Student: The target is Tyrosine-protein kinase ephrin type A/B receptor-like domain-containing protein, from Engystomops pustulosus.

Target sequence: MPCDKGHFAVNQNSSRCEPCPKGTFCNTTSCAQCTLCPEGQESLDLGSAECSLCHPGTYKGKEDDQCRFCHEGEYQVNWGGERCEMCPTDHYCPVSICLPRMWPTGRPF

Starting minibinder: PATEEVAAKVLPGIEDEEIYRQLYLTIAIWTQLLLALGTPDKLAKEGADALVAVLKRNGVEVSKEERQRYLEKMKEAFRELANQ

Tutor: All structures and binding outcomes here are computed, and none is measured.

Student: The binder's E46, in helix 3, rests against target W79. What does E46Q do?

Tutor: Predicted affinity is essentially unchanged, so the starting design remains the template, the best so far. Q46 still meets W79, suggesting that the charge is dispensable. Binder R57 also gains a hydrogen bond to the target's C67 backbone.

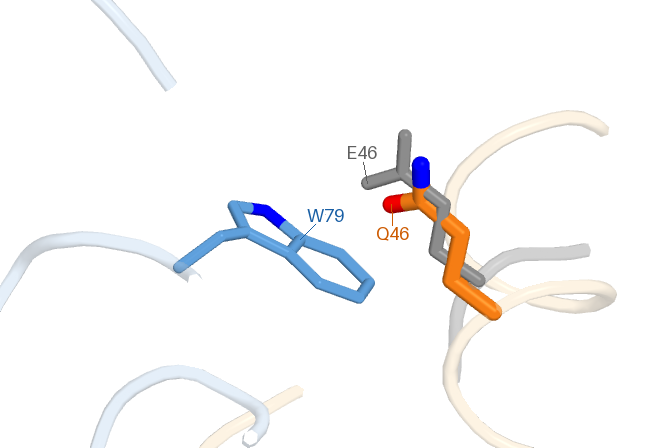
E46Q beside target W79, with the old side chain gray, the new one orange and target residues blue. Throughout, dashed lines are the polar contacts of just the one model drawn; a bond that most other predictions lack is treated as absent in the text.

Student: Q32, in binder helix 2, contacts target V95. What about Q32M?

Tutor: The modelled interaction gets weaker. Methionine meets target F109 instead, apparently a poor exchange, although the R57 hydrogen bond appears again.

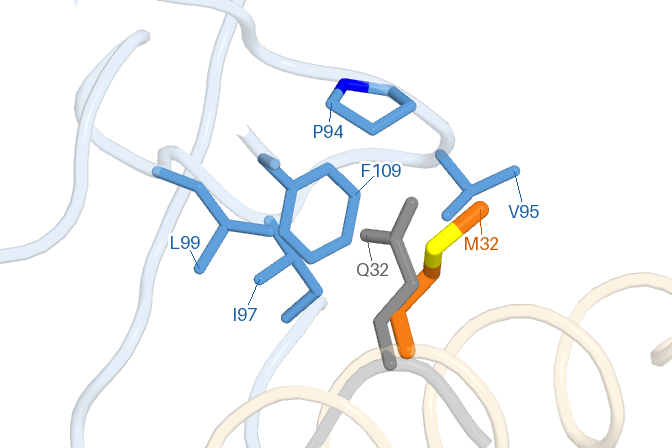
Q32M with target V95, L99 and F109.

Student: A28I with K56R? A28 touches target V95, while K56 lies against target L44 and forms a salt bridge with D45.

Tutor: Predicted affinity decreases sharply, and the binder shifts. R56 retains the salt bridge, but I28 only grazes target L99. Crowding at 28 is plausible, though either substitution could be responsible.

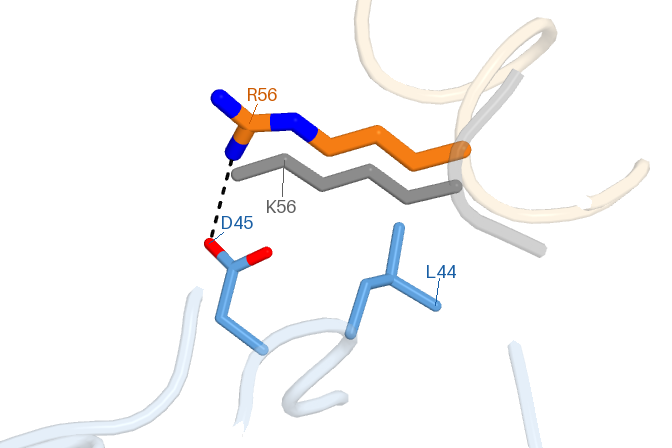
K56R with target L44 and D45.

Student: How about L33F with R57T? L33 contacts target P56. R57 pairs with the target's E42 and leans on L44 and Q66.

Tutor: This is expected to be a much weaker binder, with no reliable placement. Threonine lacks arginine's reach and charge, and phenylalanine may fit poorly, but their effects cannot be separated.

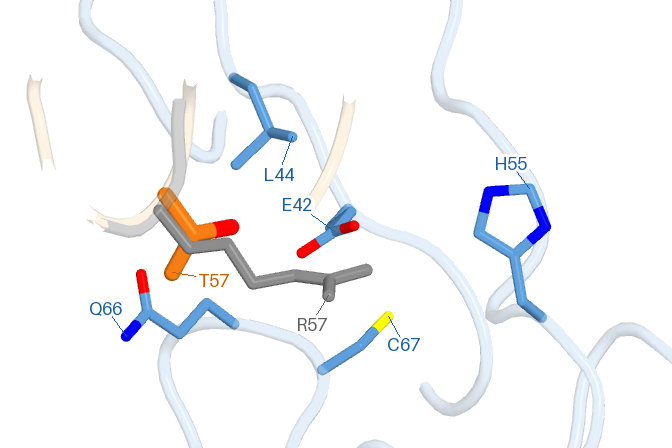
R57T with target E42, L44 and Q66.

Student: What if A28W alone replaces the alanine beside target V95?

Tutor: Predicted affinity decreases. Tryptophan reaches target Y92 and I97 in place of V95, so the original close fit may need a small side chain.

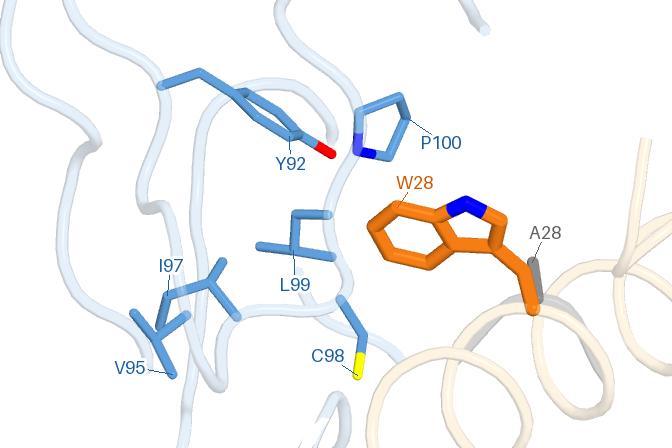
A28W with target Y92, V95 and I97.

Student: And Q32K with K56I, changing the residues against target V95 and target L44 and D45, respectively?

Tutor: The modelled interaction gets far weaker, and the binder's position becomes uncertain. Isoleucine cannot form the salt bridge, and lysine brings charge near a nonpolar patch. Either could hurt.

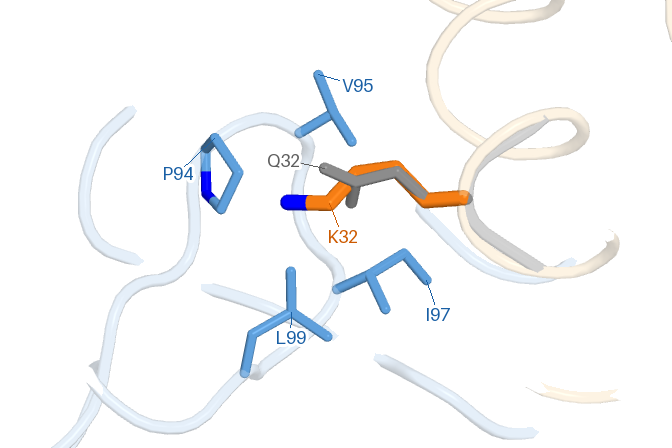
Q32K, overlaid on the earlier design's pose, with target V95, I97 and L99.

Student: L33 sits on target P56, and R57 pairs with target E42. What happens with L33M and R57M?

Tutor: Predicted affinity decreases steeply, leaving no dependable arrangement. Methionine is long but uncharged, so losing the E42 pairing is a likely factor, though L33M may contribute.

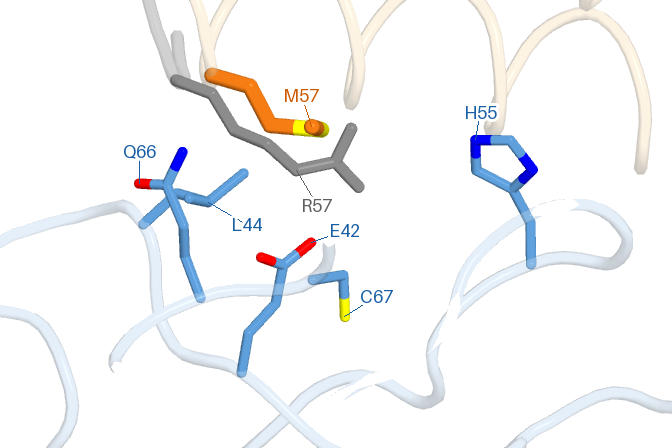
R57M with target E42, L44 and Q66.

Student: Binder Q22, in helix 2, lies against target F69. How does Q22V fare?

Tutor: It is expected to be a far weaker binder. Valine still touches F69 and the R57 hydrogen bond appears, but the binder moves. Perhaps a short, branched residue meets the ring only by repositioning the helix.

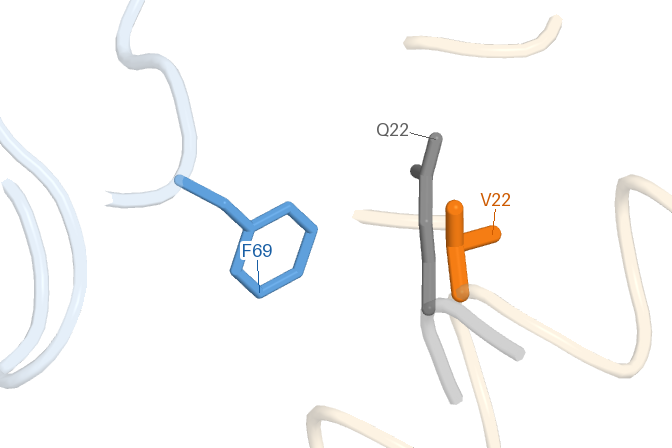
Q22V beside target F69.

Student: What about W30Y with A53V? W30 contacts target P56 and W79, while A53 just brushes target E42 and L44.

Tutor: The modelled interaction gets much weaker, with no trustworthy placement. Tyrosine offers less ring surface, and valine may crowd its neighbours, but neither is isolated.

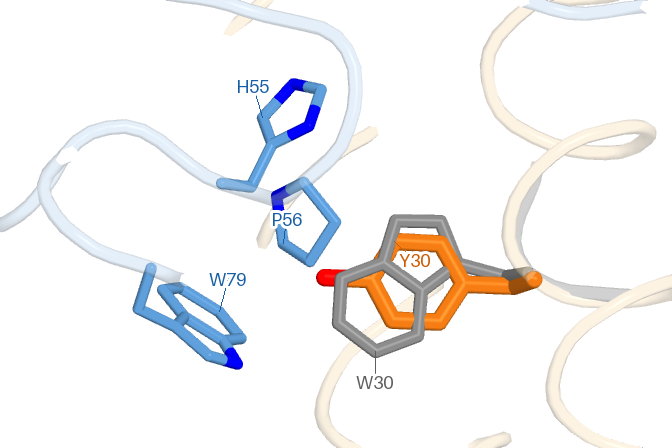
W30Y with target H55, P56 and W79.

Student: E46W with R57Q changes the residues facing target W79 and E42. What follows?

Tutor: A large decrease in predicted affinity, and a displaced binder. W46 still meets W79, and Q57 keeps L44 and Q66, but a hydrogen bond replaces the E42 salt bridge. The lost charge or the bulk at 46 could be to blame.

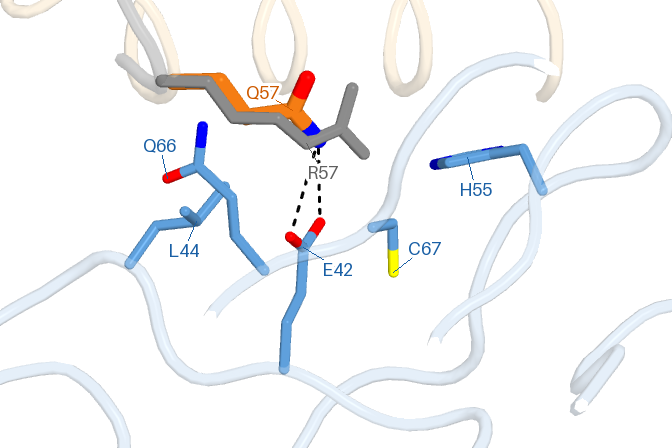
R57Q with target E42, L44 and Q66.

Student: How about L25R with E46Q? L25, in helix 2, touches target F69 and V95, and E46 touches target W79.

Tutor: Predicted affinity increases, and this variant becomes the template. R25 keeps F69 and hydrogen-bonds to the target's C70 backbone and S96, while Q46 keeps W79. Binder W30 gains target H55, binder Q32 gains target L99, and R57 bonds to the C67 backbone. Since E46Q alone changed little, L25R is the likely driver, its long stem covering the ring while its tip reaches polar partners.

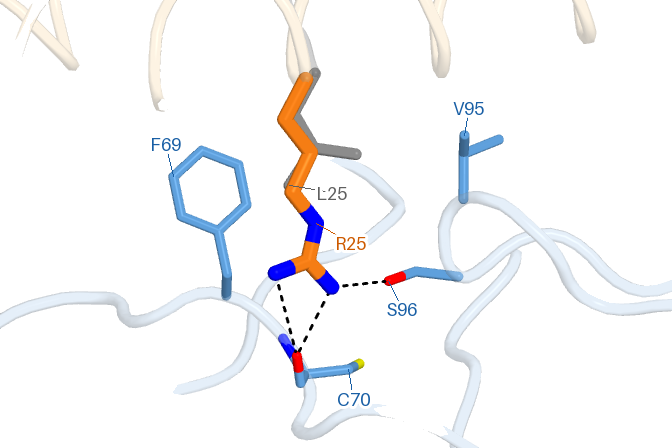
L25R with target F69, C70, V95 and S96.

Student: On that template, what about A36Y with R57L? A36 has no consistent partner, while R57 engages target E42, L44, Q66 and C67.

Tutor: It is expected to be a much weaker binder, and cannot be placed reliably. Leucine's side chain offers neither a salt bridge nor a hydrogen bond, though the added tyrosine could also interfere.

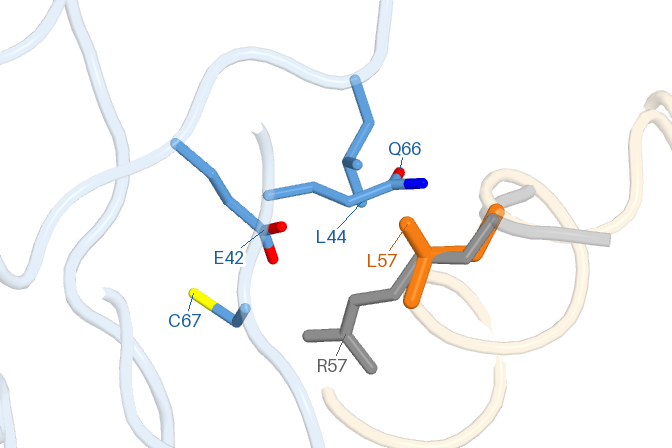
R57L with target E42, L44, Q66 and C67.

Student: And L35Y with D49N? L35 contacts target F109, and D49 has no lasting contact.

Tutor: The modelled interaction gets weaker. Y35 keeps F109 and adds target W103, while N49 skims target H55. These contacts do not explain the loss.

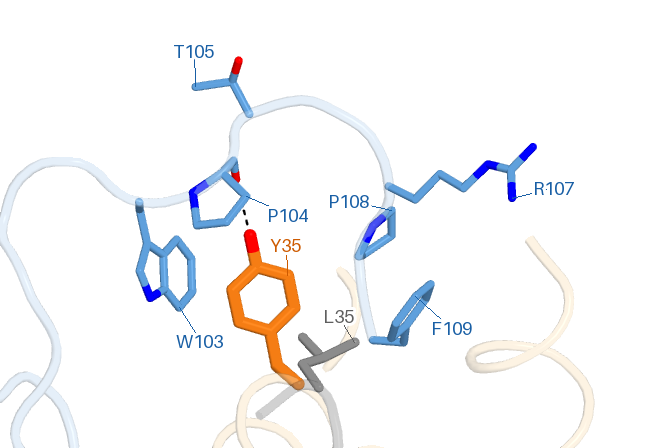
L35Y with target W103 and F109.

Student: T26 lightly touches target F69, and A28 sits against target V95. What do T26F and A28L do?

Tutor: Predicted affinity decreases greatly, and no clear binding arrangement emerges. Both add bulk. Crowding would fit the other enlargements at 28, but F26 may share the blame.

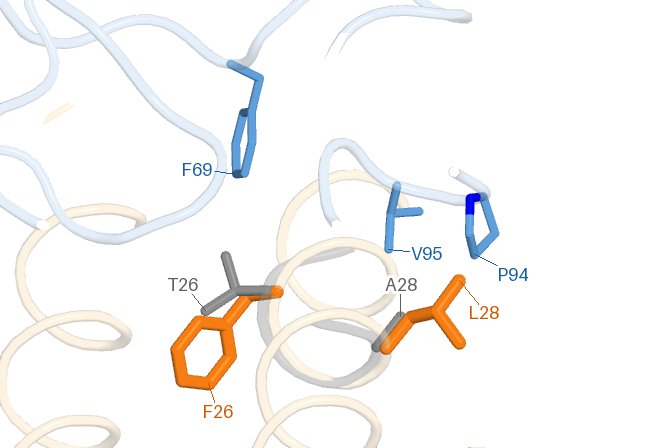
A28L and T26F with target F69, P94 and V95.

Student: Binder A2, in helix 1, makes no regular contact with the target. What about A2P?

Tutor: This is expected to be a stronger binder, and it becomes the template. P2 has no steady partner either, and binder Q32 loses target L99, so contacts do not explain the gain. Proline might help the helix start.

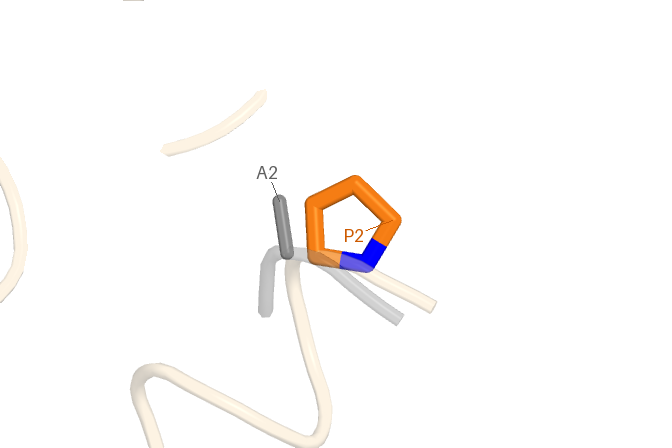
A2P, with no target residue near enough to draw.

Student: D49, in binder helix 3, now grazes target H55. How does D49E compare?

Tutor: The modelled interaction stays about as strong, so the template stands. The longer acid still only brushes H55, apparently adding little, and binder L33 loses target P56.

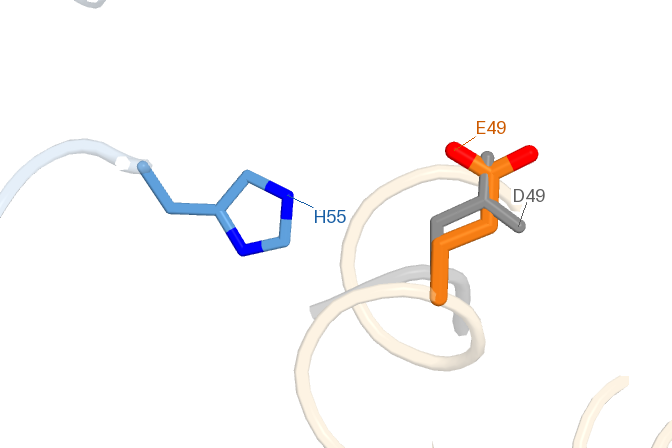
D49E beside target H55.

Student: Which design is best overall?

Tutor: The one carrying A2P, L25R and E46Q. Its predicted affinity is far higher than the starting design's, and its interface is modelled with confidence.

Final sequence: PPTEEVAAKVLPGIEDEEIYRQLYRTIAIWTQLLLALGTPDKLAKQGADALVAVLKRNGVEVSKEERQRYLEKMKEAFRELANQ

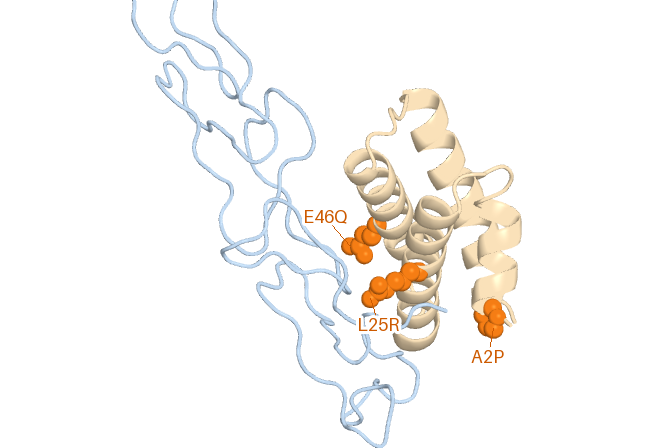
The final complex, with the target pale blue, the binder pale orange and side chains differing from the start as orange spheres.

Student: What does this target want from a binder?

Tutor: The predictions favor covering its exposed loop rings while reaching the polar groups nearby. Binder Q22, R25, I29 and V54 surround target F69. Long side chains appear to suit 22 and 25, and R25 also bonds to the C70 backbone, though its S96 bond is absent from the final model. The broad ring of binder W30 spans target H55, P56 and W79, supported by binder L33, A50 and Q46, where glutamate also serves. Binder R21 and Y24 meet target F109.

The predictions also favor positive residues at binder 56 and 57, opposite target D45 and E42, with their stems against L44. Every variant removing either charge is expected to bind much more weakly, although each carries a second substitution. Proline is favored at binder position 2, for uncertain reasons. Avoid valine at 22, methionine at 32 and bulk at 28, and do not assume that extra aromatic contacts will raise predicted affinity.